The target was a DUF1840 domain-containing protein from Alcaligenaceae: MLIKFVSKASGSILMLAKDALPVLIAAGKHFDNDEVPPRGVFTVAQLPTALVNLKEAMHNAVEPEEREDEDLPKQKLNIVQAVGFKQRAFPLFEMLREAEKAGVDVMWEPADSPW

The starting design was a 65-residue minibinder of three helices: SPDEREIAEIAARDVYALEVIQEAVREFLAAGARDPRKLIRRLLKVARILGRDNRAFLRWKRRNQ

The site centred on a target strand bearing the hydrophobic L14, M15 and L16, together with the chain ends (M1, L2 and W115) and a helical stretch from K86 to P91. Binder helix 2 lay against the strand and the N-terminus, helix 3 ran from target W115 past L14 to F90, and helix 1 reached target E63 and Q87. All structures and binding effects described here were predicted by computation, and none was measured at the bench.

In the first trial, R13E and K61R left the design a stronger predicted binder. In binder helix 1, R13 had made a backbone hydrogen bond to target Q87, whereas E13 formed a salt bridge with target R88. In helix 3, K61 had lacked a lasting partner, and R61 sat near the similarly charged target K86. The new charge pair seemed the likelier benefit, although the swaps were not tested apart. Both entered the running best.

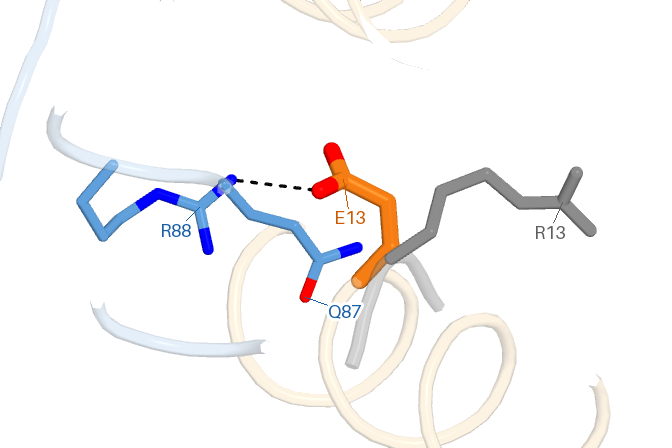
R13E beside target Q87 and R88, with the old side chain gray, the new one orange and target residues blue. Each close-up shows one of several predicted models, with close polar atoms joined by dashes; the discussion ignores those that don't recur across predictions.

For the R5Y and F57Q variant, the modelled interface bound far worse, and no reliable pose emerged. Binder R5 had paired with target E63, while F57 in helix 3 had rested against target K86, Q87 and F90. Losing either the charge or the aromatic surface could have been responsible.

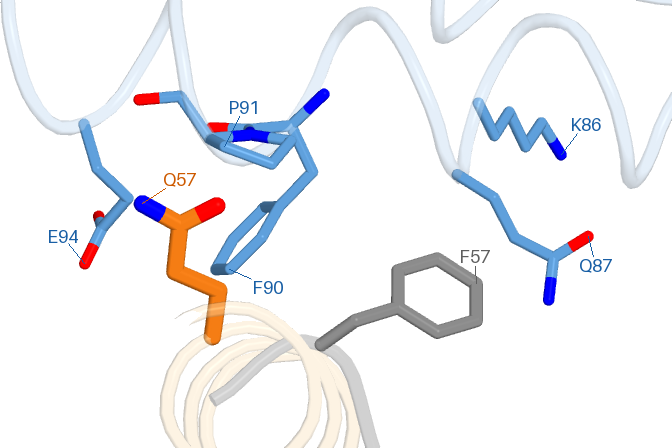
F57Q overlaid on the earlier pose, near target K86, Q87 and F90.

The helix 3 swaps K45E and D53N brought a large expected loss in affinity. Binder K45 had lain against target W115, a contact that glutamate did not keep, perhaps because an indole ring suits a long, cationic neighbour. Binder residue 53 exchanged packing on target P91 for a hydrogen bond to the S12 backbone. Despite some new contacts elsewhere, binder E19 and V20 also came away from target L16.

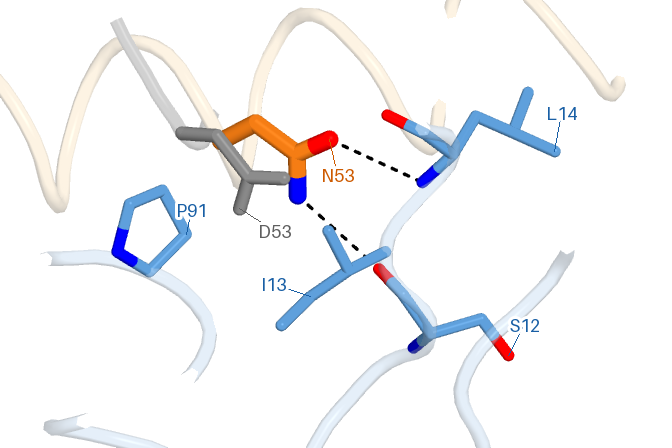
D53N with target S12, I13, L14 and P91.

For the R52E and F57M variant, computed affinity fell far below that of the running best, and the binder could not be placed with confidence. Binder R52 had hydrogen-bonded to the backbone of target S12. Glutamate cannot replace arginine as a donor, and methionine offered target F90 no ring, so either swap may have contributed.

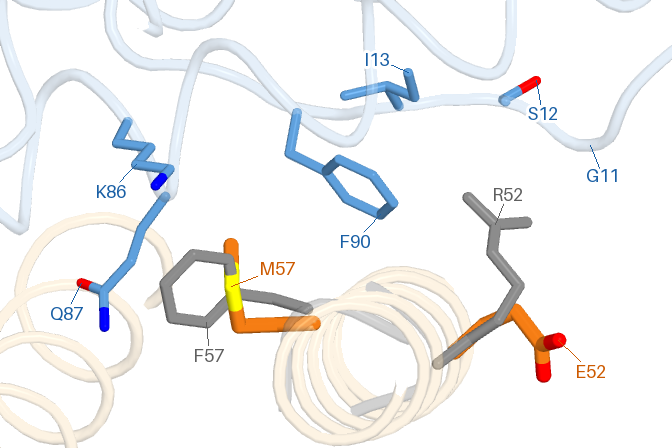
F57M and R52E with target S12, K86, Q87 and F90.

With R42Y, I49M and F57Y installed in helix 3, the binder was predicted to be inferior. Residue 42 extended its packing from target W115 to S113 and P114, and residue 49 from target L14 to S12 and I13. Binder Y57 kept its neighbours and added a hydrogen bond to target E63. Helix 1, however, lost its polar links to target E63, Q87 and R88, which may have outweighed the broader packing.

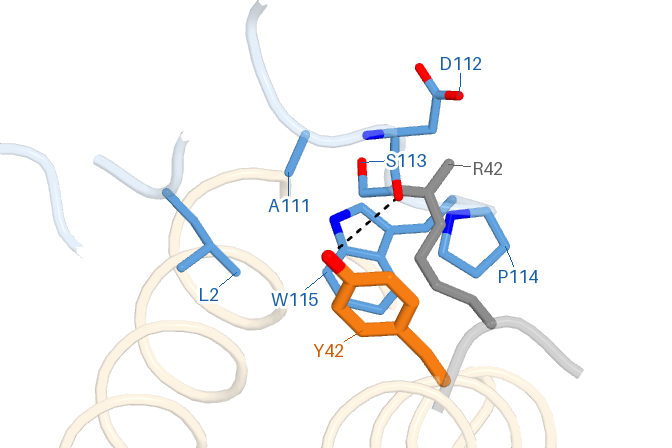
R42Y with target S113, P114 and W115.

E4I and E27K made the design a much weaker binder in the prediction. Binder position 4 had no stable contact in either form. In helix 2, E27 had hydrogen-bonded to the backbone of target L2, whereas K27 formed a salt bridge with target D112. The pose moved and the same helix 1 links broke, suggesting that a plausible new charge pair could come at a cost elsewhere.

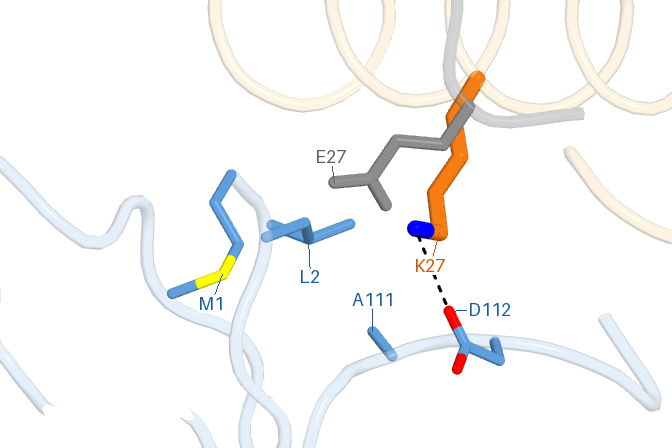
E27K with target M1, L2, A111 and D112.

The V20L and L50R variant was modelled as binding better. Binder V20 had touched target L2 and L16, and the longer leucine also reached M15, plausibly filling this hydrophobic patch more fully. Position 50 in helix 3, previously without a steady partner, now grazed target Q87 and P91. The binder settled differently, giving up those helix 1 links while its V15, Y16 and E19 gained contacts with target V83, D19 and R88, respectively. Both swaps were carried forward, their separate contributions unresolved.

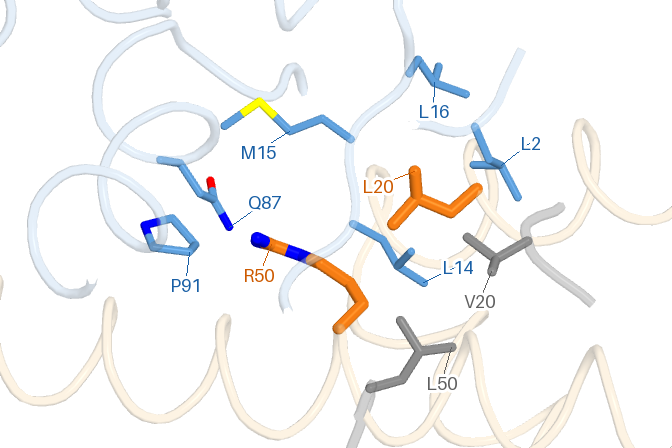
V20L and L50R with target L2, M15, L16, Q87 and P91.

I49F with W60L amounted to a large predicted loss in affinity. In helix 3, I49 had sat on target L14, and W60 on target K86 and F90. Crowding at the strand or reduced cover of the target helix might explain the loss, but the pose was too uncertain to distinguish them.

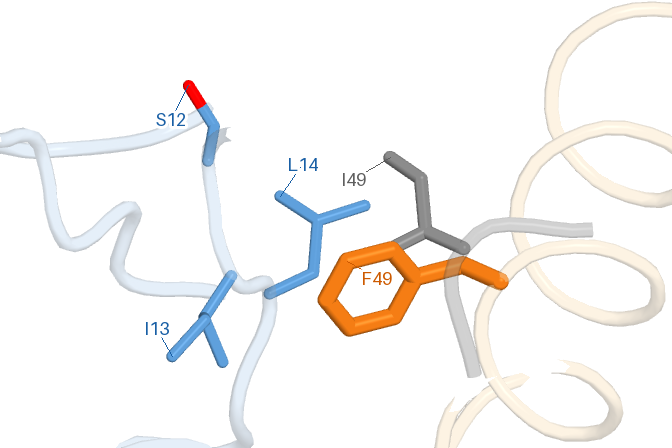
I49F with target S12, I13 and L14.

For the V15Y, L20W and F57H variant, expected affinity dropped steeply, and no dependable arrangement was found. Binder V15 had contacted target Q81 and V83, and L20 had occupied the patch at target L2, M15 and L16. Large rings may have overfilled these places, while histidine put a more polar group where binder F57 had met target F90.

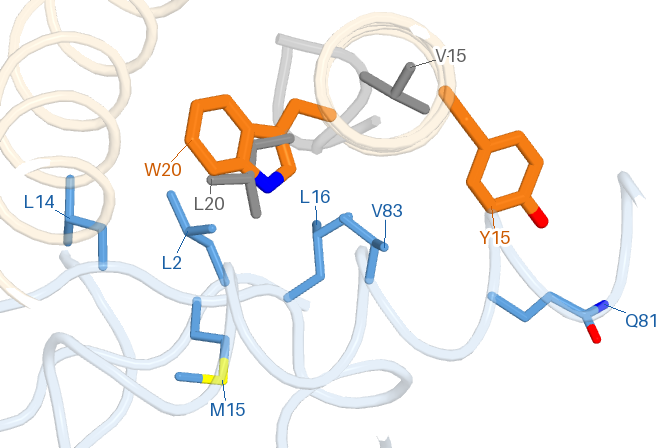
L20W and V15Y with target L2, M15, L16, Q81 and V83.

Carrying E13R and Y16L, the binder was computed to be far inferior and had no well-defined pose. Binder E13 no longer held a steady contact, but Y16 had hydrogen-bonded to target D19 and the target L16 backbone while leaning on V83 and R88. A leucine side chain can make neither bond, making Y16L the more likely cause.

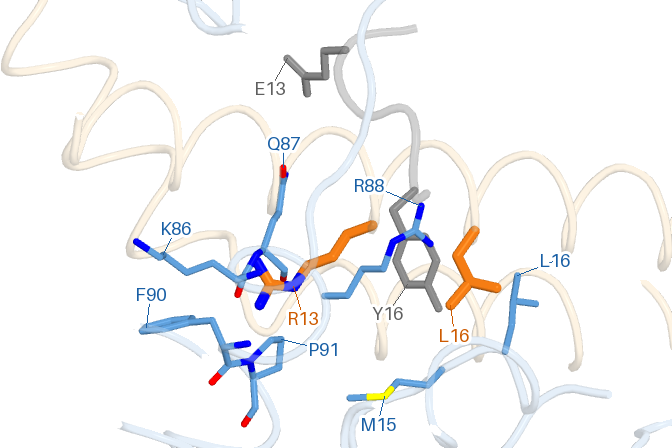
Y16L and E13R overlaid on the earlier pose, near target M15, L16, Q87 and R88.

A31L and I49Y left a much weaker predicted binder. Position 31 in helix 2 merely traded a faint contact with target W115 for one with D112. Binder Y49 touched target S12 as well as the original L14, but binder V15, E19 and A33 lost their contacts with target V83, R88 and W115, respectively. The added bulk may have disturbed how the helices sat.

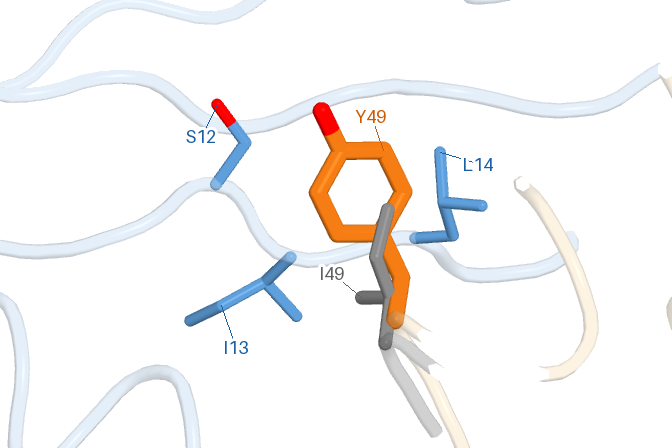
I49Y with target S12, I13 and L14.

For the Y16E, R52E and F57Y variant, the computed interface bound far worse. Binder E16 formed a salt bridge with target R88, but gave up the tyrosine's hydrogen bonds and brought negative charge close to target D19. Binder E52 lost the bond to target S12, whereas Y57 preserved the phenylalanine's packing. The contacts therefore pointed towards the two glutamates.

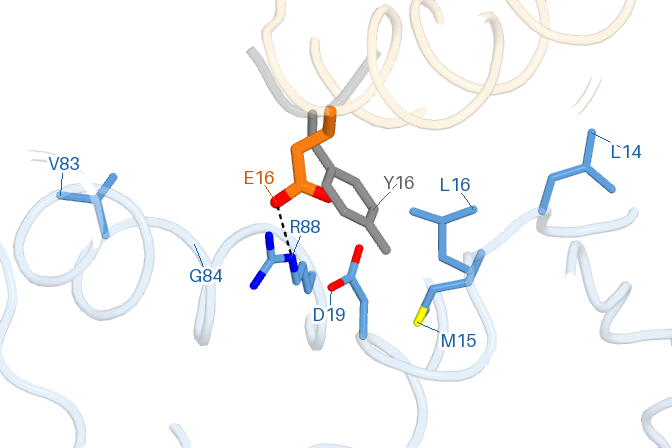
Y16E with target L16, D19, V83 and R88.

The prediction for F28L with I49W was a large loss in affinity. Binder F28 in helix 2 had lain against target W115, which the shorter leucine did not engage. Binder W49 spread from target L14 to K4 and S12, yet binder A33 parted from target W115, and binder V15 and Y16 from target V83. Broader contact at position 49 again appeared to be poor compensation.

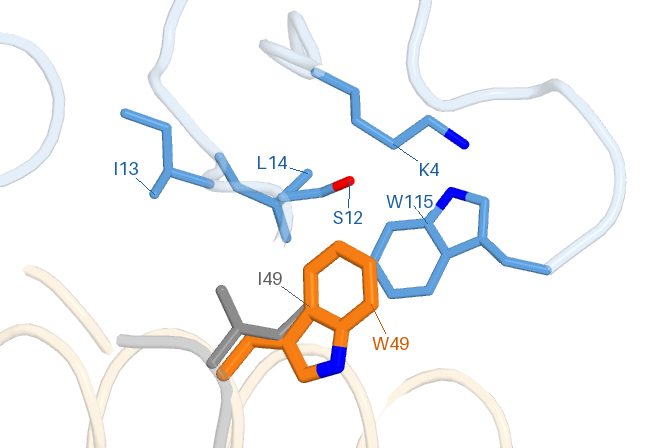
I49W with target K4, S12, L14 and W115.

With E13R, R42E and R52I, modelled affinity fell sharply relative to the running best, and the binder's placement became uncertain. Although binder E13 had no fixed partner, R42 had covered target P114 and W115 and bonded to the D112 backbone, and binder R52 had bonded to target S12. Both arginine donors were removed, and the new glutamate may also have been repelled by target D112.

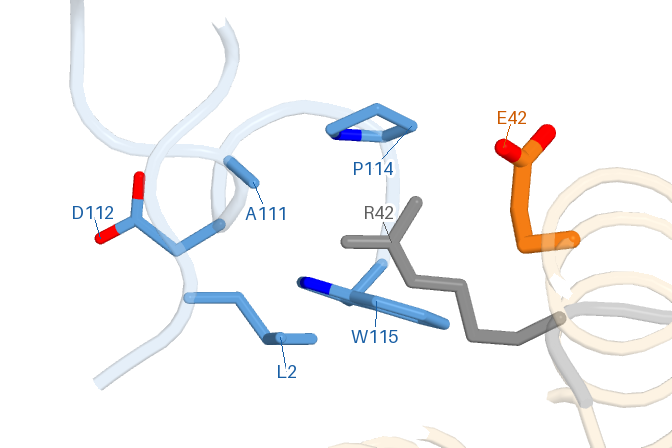
R42E with target D112, P114 and W115.

Once F57L and R61M were installed, the binder was expected to be far inferior, and no trustworthy pose was obtained. Binder R61 had made no persistent contact in the running best. Suspicion thus fell on position 57, where leucine, though hydrophobic, lacks the flat face that phenylalanine had presented to target K86, Q87 and F90.

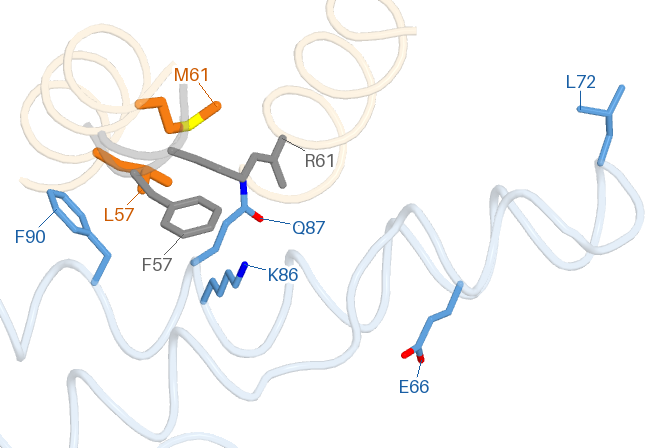
F57L and R61M with target K86, Q87 and F90.

D14E and R50A yielded a much weaker modelled binder, with no settled pose. Binder D14, in the loop before helix 2, had only brushed target Q87, and R50 had lightly touched target Q87 and P91. Such marginal contacts did not explain so large a loss.

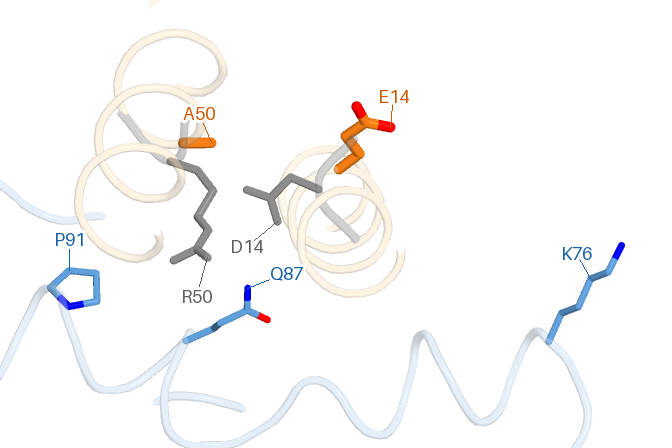
R50A and D14E with target K76, Q87 and P91.

For the V15P, K38A and D53S variant, the interface was predicted to bind better. Binder P15 gave up valine's contacts with target Q81 and V83, but lay at the start of helix 2, where proline is often well tolerated. In helix 3, A38 nestled against target W115, which lysine had only skimmed, and S53 retained the contact with target P91. Binder L20 additionally reached target L14. Smaller side chains may have allowed a closer fit, though no swap could be credited alone. All three were kept.

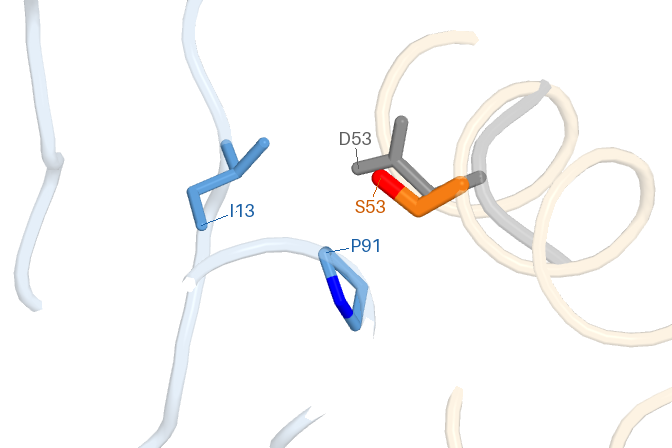
D53S with target I13 and P91.

The best design overall combined R13E, V15P, V20L, K38A, L50R, D53S and K61R. Its interface was confidently modelled, and it was predicted to bind far better than the start.

Its sequence was: SPDEREIAEIAAEDPYALELIQEAVREFLAAGARDPRALIRRLLKVARIRGRSNRAFLRWRRRNQ

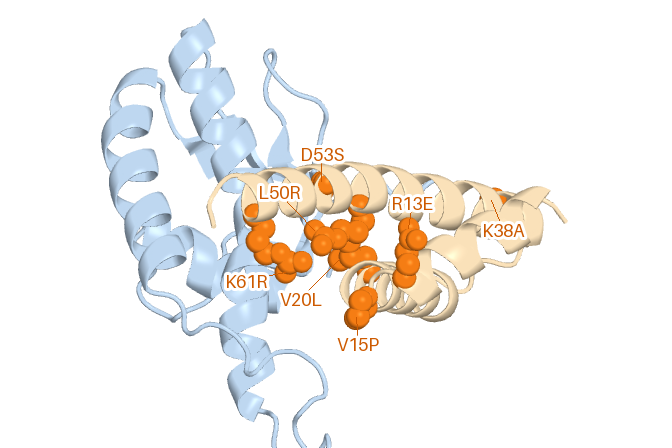
The final complex, with the target pale blue, the binder pale orange and side chains that differ from the start as orange spheres.

Taken together, the predictions favored a binder that covered the target's hydrophobic strand with moderately sized aliphatic side chains: L20 against target L2 and L14 to L16, and V46 and I49 against target L14. Polar contacts bordered this centre. Binder Y16 supplied both a ring and hydrogen bonds at target L16 and D19, binder E19 paired with target K18 and R88, and binder E23 and E27 engaged the target's N-terminal backbone. On one flank, binder F28, A33, A38 and R42 surrounded target W115. On the other, the aromatic F57 and W60 covered target F90, with the small S53 beside target P91 and N54 bonded to target Q87.

The predictions disfavored variants with aromatic bulk at binder position 49, tryptophan at 20, lysine at 27, alanine at 50, glutamate at 16, 42, 45 or 52, leucine in place of the rings at 16, 28 or 60, or any of the tested replacements for F57. Because every trial combined swaps, these preferences remained inferences. Across the series, a new local contact was no assurance of stronger predicted binding, and the favored design kept its hold on the central strand and both flanks at once.